A helical minibinder against the phosphohistidine phosphatase SixA

The starting design was an 83-residue minibinder that laid two helices against SixA, a phosphohistidine phosphatase from Paraglaciecola. Every structure and outcome here was computed, and nothing was measured at the bench.

Target sequence: MKFMKLIVMRHGEAEASNSSDKMRNLTADGRRQAKEAGKWLASRVLNNQAISLALVSPYVRAQQTFEGLSAGLKVKQKRDVVELIPSAKARAMHLILDGFLHENPMLETVILVSHMPLISFLMAELLENKQASLFDTASMAIIDYDINISSGVLSEFYHPCMQQFELK

Starting binder: RRRERLMQRLLQRMDQKKFKKLLKKTENALDKIDELEEKADDDDDDEEKIEKLRSDLTKDFEKKQSKLENKVKKKVFKKFFDP

Predicted complex (target, then binder):
Amino acid sequence: MKFMKLIVMRHGEAEASNSSDKMRNLTADGRRQAKEAGKWLASRVLNNQAISLALVSPYVRAQQTFEGLSAGLKVKQKRDVVELIPSAKARAMHLILDGFLHENPMLETVILVSHMPLISFLMAELLENKQASLFDTASMAIIDYDINISSGVLSEFYHPCMQQFELK
Amino acid sequence: RRRERLMQRLLQRMDQKKFKKLLKKTENALDKIDELEEKADDDDDDEEKIEKLRSDLTKDFEKKQSKLENKVKKKVFKKFFDP
Repeated sequence: MKFMKLIVMRHGEAEASNSSDKMRNLTADGRRQAKEAGKWLASRVLNNQAISLALVSPYVRAQQTFEGLSAGLKVKQKRDVVELIPSAKARAMHLILDGFLHENPMLETVILVSHMPLISFLMAELLENKQASLFDTASMAIIDYDINISSGVLSEFYHPCMQQFELK
Repeated sequence: RRRERLMQRLLQRMDQKKFKKLLKKTENALDKIDELEEKADDDDDDEEKIEKLRSDLTKDFEKKQSKLENKVKKKVFKKFFDP
């Protein structure tokens, strides 16, 4: 039986910029969210082990979320994946993920950094109970994923939004 | 602190209904776009129109979700910090 740790993350808080949507930056709070998420992952989930593979939307806000997240983590490999952009299809991303996992069965931990609503529909694809999840900015779903049946079970969900009221 | 845990519970509960409604409406609209895609030929103009519809819909969803998130934050702040 082969289980791996699959993490699905929504990008941090982004500006309502008047530039193109692809180029919207994280806010200062969004960058802070990403760093805090990285610290939580490192201690709570990874026990200071590295992320084997990060799959990240090419959109700037997802890239910047990964940068903040990875400040406190080791990441062995990063790949930009167009199937993680906001308009992509969850079924297509599920197939791409399984391709990576079957080709590289030694991957122990994979993180996806992407956007709503895509990742909510992707959760329905990935979970045995087919439940969609609601993601706040910088939220993370932690899944114990079975590559043999192409599905998994939600083990934990990280909610960063509460941390914003503690900053003084 | 007990107040922080209460605020976290309130944030989790206050807009879940509204987020689920928004998500369902968006899912239904995406399903209709997927039906149009199945009927479309391999015409490049049709593919471009379909992609634009998906892109516009997902941008609209994100804007609406951000507004709901900001409203929740404001309501929680007023409830616990308003004199």

The binder's first helix ran along the target's F165, M162, L134 and F121. Its second crossed the target's P86, M116 and P117 and paired acidic side chains with nearby arginines. This design was the first parent sequence, the best so far, against which mutants were compared.

The first mutant swapped R to Y at position 54 and E to M at position 69. R54 had hydrogen-bonded to the target backbone at S87 and A88, and E69 had formed a salt bridge with the target's R10. Relative to the parent sequence, the pair was predicted to bind worse. The binder shifted, with Y54 resting on the target's S87 and M69 on its L134 and D136. Lost polar contacts may explain the decline, though neither swap was isolated.

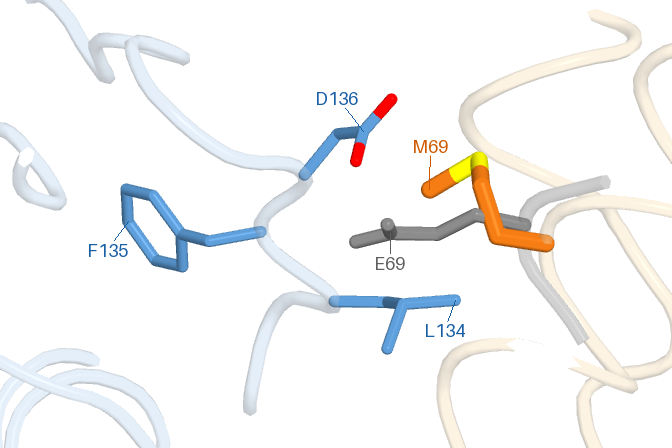
E to M at position 69 near target L134, F135 and D136, with the old binder laid onto the new pose, the old side chain gray, the new one orange and the target blue. Each close-up shows one of several predicted models, with close polar atoms joined by dashes; the description keeps to bonds found in a majority of the models.

Next came E to M at position 37, where the glutamate had paired with the target's K89. With this swap in place, the binder appeared in the model to underperform the parent sequence. M37 found no lasting partner, and the binder's E51 lost its hydrogen bond to the target's S87. Presumably a neutral side chain had little to offer the lysine.

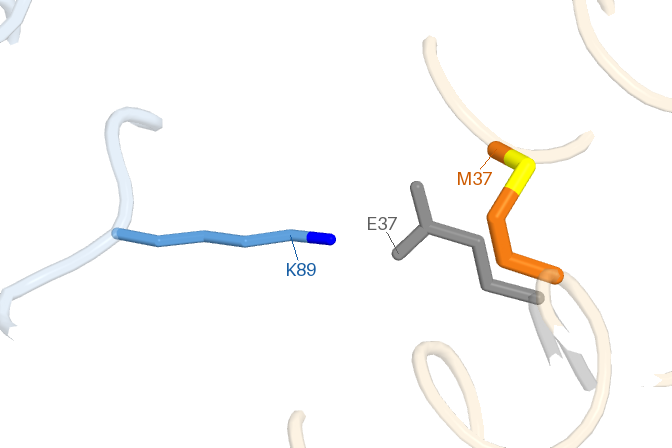
E to M at position 37, with target K89.

Another mutant combined K to H at position 20 with L to F at position 23. K20 had grazed the target's L134, while L23 had sat against its S120 and F121. Here predicted binding fell sharply. No reliable placement emerged, so crowding by the larger ring was only a guess.

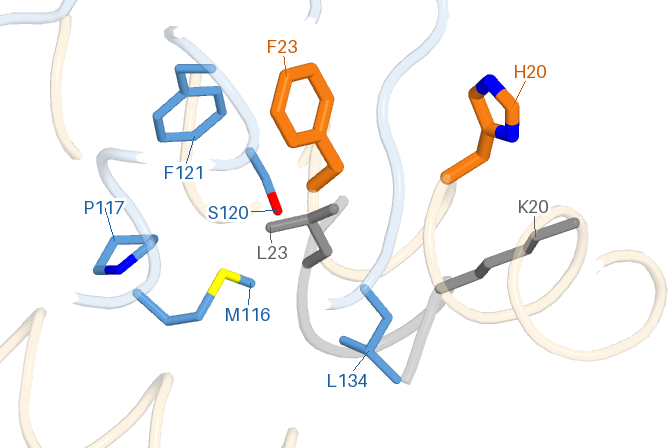
L to F at position 23 and K to H at position 20, with target M116, P117, S120, F121 and L134.

Then came E to M at positions 27 and 37, with T to S at position 58. The old residues had touched, respectively, the target's F121, its K89, and its P86 and P117. The interface was expected to become much weaker, and the model could not settle on an arrangement. The swap at 37 had already hurt alone, but the others' shares were unknown.

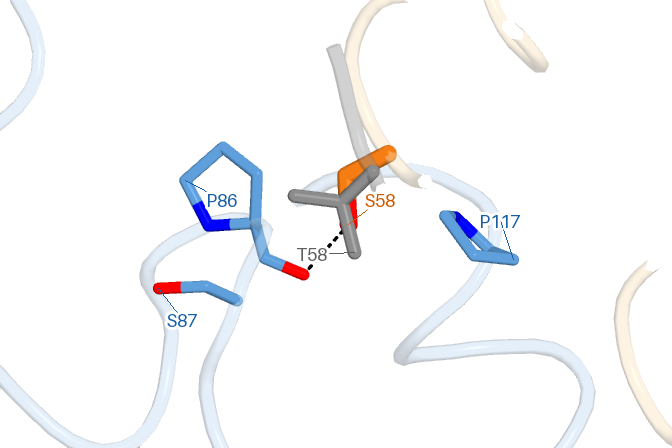
T to S at position 58, with target P86, S87 and P117.

A single swap, F to L at position 61, replaced a ring that had lain on the target's M116 and P117. The computed verdict on binding was far worse, with no trustworthy pose. Leucine is also hydrophobic, so this patch probably needed the size or flat face of phenylalanine.

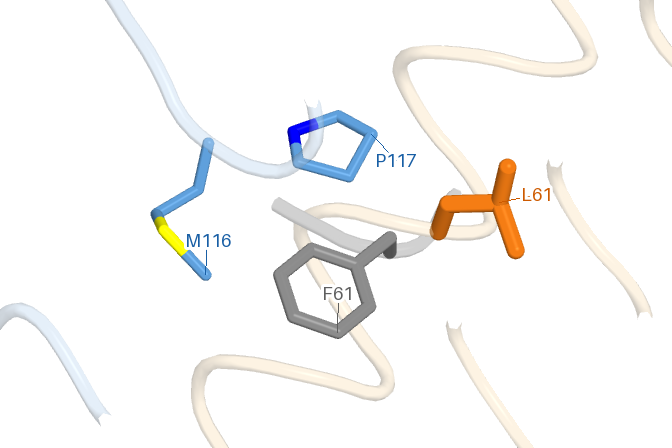
F to L at position 61, with target M116 and P117.

F to L at position 61 was also paired with Q to E at position 12, where the glutamine had brushed the target's H159 and M162. In their presence, predicted binding was greatly diminished, and the placement was again uncertain. Losing the ring could account for that, leaving little to learn about position 12.

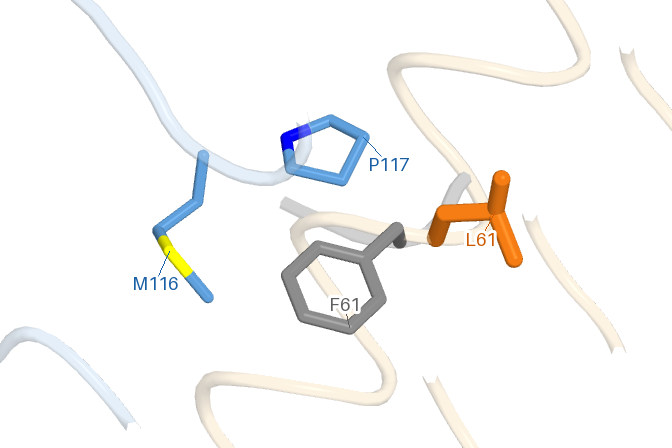
F to L at position 61 in the double mutant, with target M116 and P117.

The next mutant carried R to Q at position 54, T to I at position 58 and K to D at position 59. These positions had met the target's S87 to K89 stretch, its P86 and P117, and its D21, respectively. The computation suggested that it probably bound worse than the parent sequence. In a shifted pose, I58 kept the proline contacts, Q54 lacked the backbone hydrogen bonds, and D59 only skimmed the target's S17. Losing those bonds, or bringing an acid toward the target's D21, may have been costly.

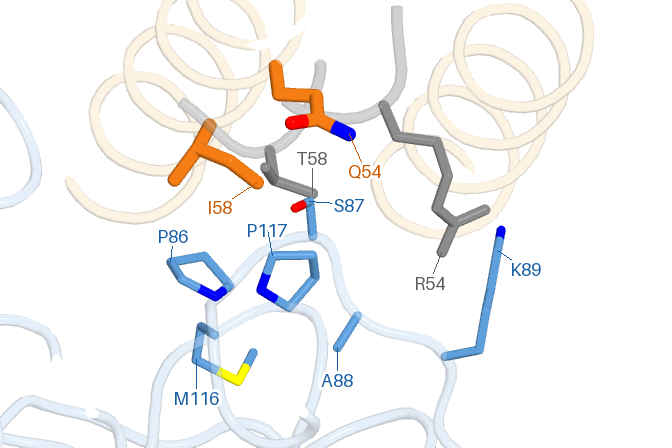
T to I at position 58 and R to Q at position 54, with target P86, S87, A88, K89, M116 and P117.

Q to I at position 8, K to Q at position 59 and E to M at position 69 followed. The old side chains had touched the target's M162, D21 and R10, respectively. This mutant was predicted to outbind the parent sequence, and took its place. I8 reached the target's H159 as well as M162, Q59 stayed on its D21, and M69 lay on its L134 and D136. The binder shifted, giving up its E37 salt bridge. Broader nonpolar packing, and removing an acid beside the target's D136, plausibly helped. Yet M69 had also appeared in a weaker mutant, and no single swap could claim the credit.

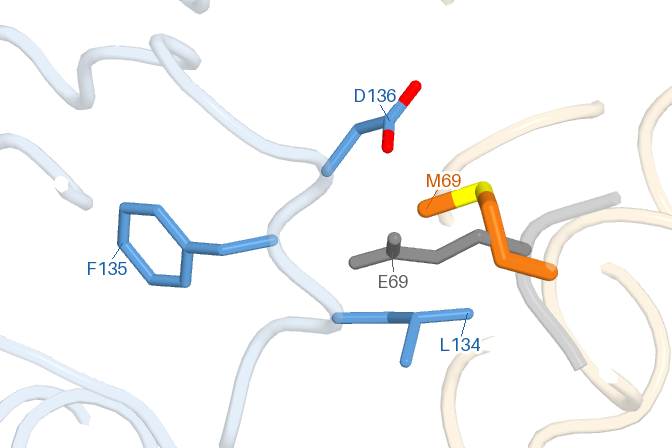
E to M at position 69 near target L134, F135 and D136, with the old binder laid onto the new pose.

The new parent sequence received E to D at position 4, E to Y at position 51 and E to I at position 62. E4 had rested on the target's M162, E51 had paired with its K22, and E62 with its R10 and R24. Modelled binding dropped steeply. The pose moved, D4 lost steady contact, Y51 hardly reached the target's D21, and I62 leaned on its M116. Leaving the arginines without their acidic partner seemed the likeliest cause.

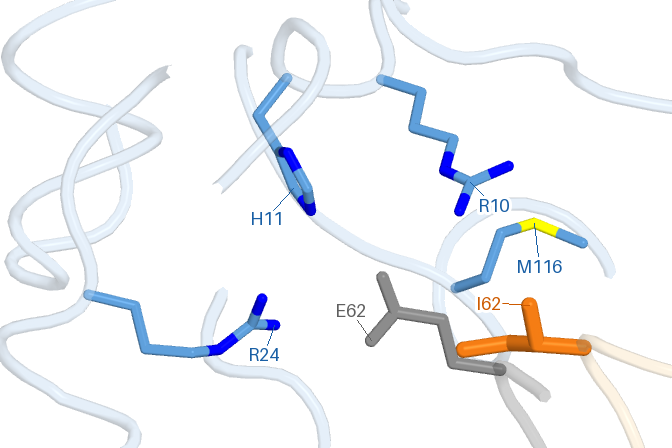
E to I at position 62, with target R10, H11, R24 and M116.

E to D at position 51 then shortened the acid that paired with the target's K22. The interface was expected to be neither stronger nor weaker, and the parent sequence stayed. D51 made no persistent contact, suggesting that this salt bridge contributed little.

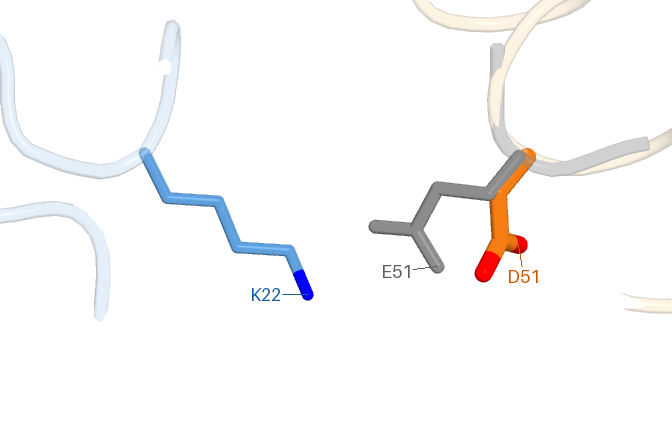
E to D at position 51, with target K22.

Q to I at position 65 replaced a residue that had touched the target's M116 and L134 and hydrogen-bonded to its F135 backbone. Predicted binding improved, and this mutant became the parent sequence. I65 kept the packing without the hydrogen bond, and the binder's F77 gained contact with the target's C161. Between methionine and leucine, a nonpolar side chain apparently fitted better than an amide.

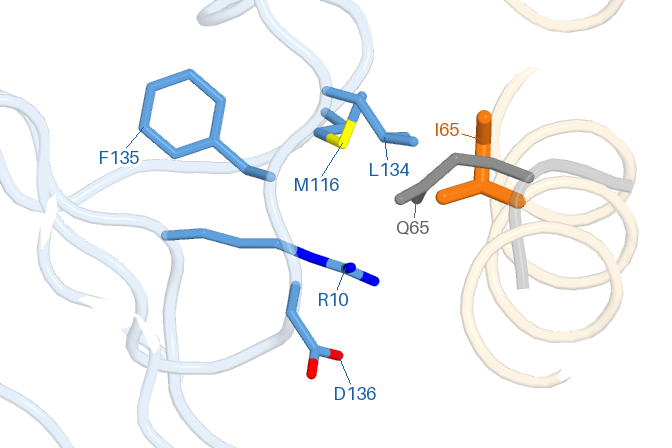
Q to I at position 65, with target R10, M116, L134, F135 and D136.

S to K at position 66 changed a residue at the fringe of the target's R10. Computed binding appeared essentially unaffected, and the swap was not kept. K66 held no steady contact, which perhaps spared it repulsion from the arginine.

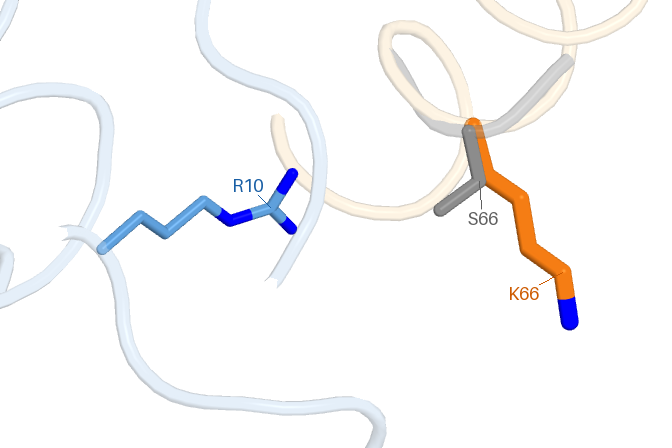
S to K at position 66, with target R10.

Then came D to G at position 15 and F to L at position 19. D15 had lacked a regular partner, while F19 had covered the target's M116, A132, S133 and L134. The mutant was predicted to bind better and became the parent sequence. L19 kept all but M116, and G15 lightly touched the target's L134. The binder's Q12 now hydrogen-bonded to the backbone of that leucine, and its E4 to the target's Q163. Smaller side chains may have let the helix settle closer, though their effects were not separated.

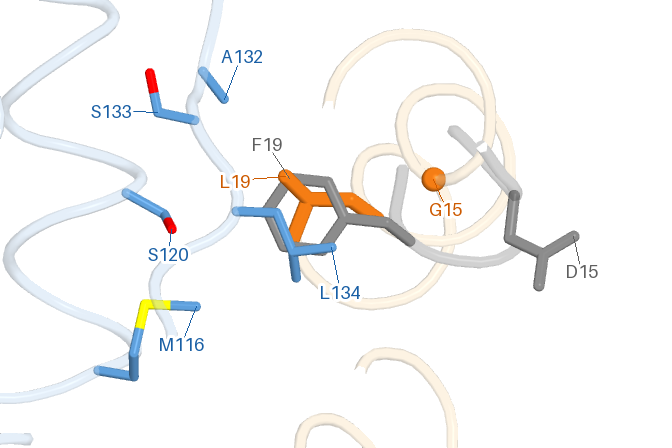
F to L at position 19 and D to G at position 15, with target M116, S120, A132, S133 and L134.

Q to K at position 16 was tried with I to F at position 65. Q16 had hydrogen-bonded to the target's A132 backbone, and I65 had sat on its M116 and L134. In the model, the binder roughly matched the parent sequence, which was retained. K16 lost the hydrogen bond, while F65 added contact with the target's F135. The changes may have cancelled, or both may have been minor.

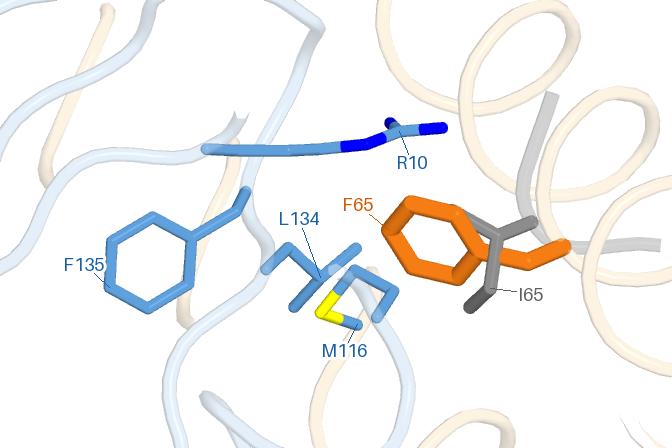
I to F at position 65, with target R10, M116, L134 and F135.

I to F at position 65 also went in with R to E at position 2, where the arginine had no stable target contact. Predicted binding held steady, and neither swap was carried forward. E2 stayed clear of the target, and F65 again reached the target's F135. The ring seemed tolerated but no more useful than isoleucine.

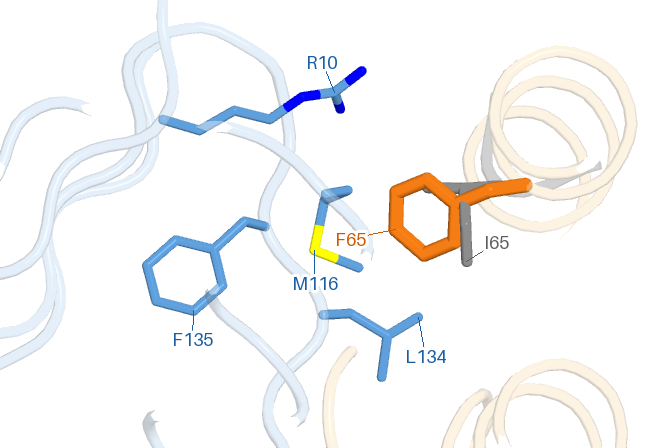
I to F at position 65 in the mutant also changed at position 2, with target R10, M116, L134 and F135.

S to T at position 55 enlarged a residue just within reach of the target's D21. The interface was expected to stay about as strong, so the parent sequence stood. T55 rested against that aspartate and the binder's Q59 hydrogen-bonded to it, but these contacts brought no evident gain.

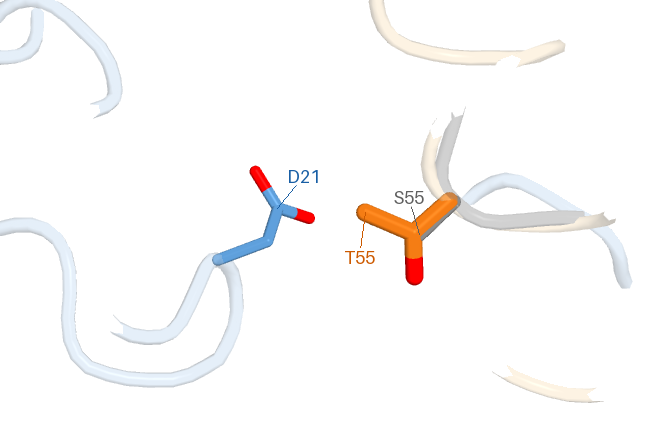
S to T at position 55, with target D21.

The best design overall carried I8, G15, L19, Q59, I65 and M69. It was predicted to bind far better than the start, with a confidently modelled interface.

Final binder: RRRERLMIRLLQRMGQKKLKKLLKKTENALDKIDELEEKADDDDDDEEKIEKLRSDLTQDFEKKISKLMNKVKKKVFKKFFDP

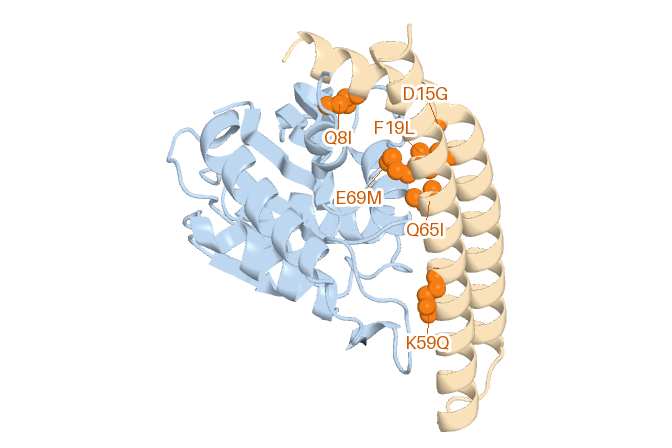
The whole final complex, with the target pale blue, the binder pale orange and side chains that differ from the start as orange spheres.

For this target, the predictions favored a hydrophobic core with polar partners around it. The clearest single-swap evidence supported phenylalanine at binder position 61, on the target's M116 and P117, and a nonpolar residue at 65, against its M116 and L134. Combined swaps supported isoleucine at 8 near the target's H159 and M162, and glycine at 15, leucine at 19 and methionine at 69 around its L134.

The predictions also favored, less directly, keeping the binder's L23, R54 and T58, and its E62 facing the target's R10 and R24. An acid near the target's K89 seemed useful, a role that passed from the binder's E37 to its D31 and D34. The changes to avoid were shrinking the ring at 61 to leucine and, more tentatively, enlarging 23 or removing the charge at 62. The swaps tried alone at 51, 55 and 66 made little predicted difference.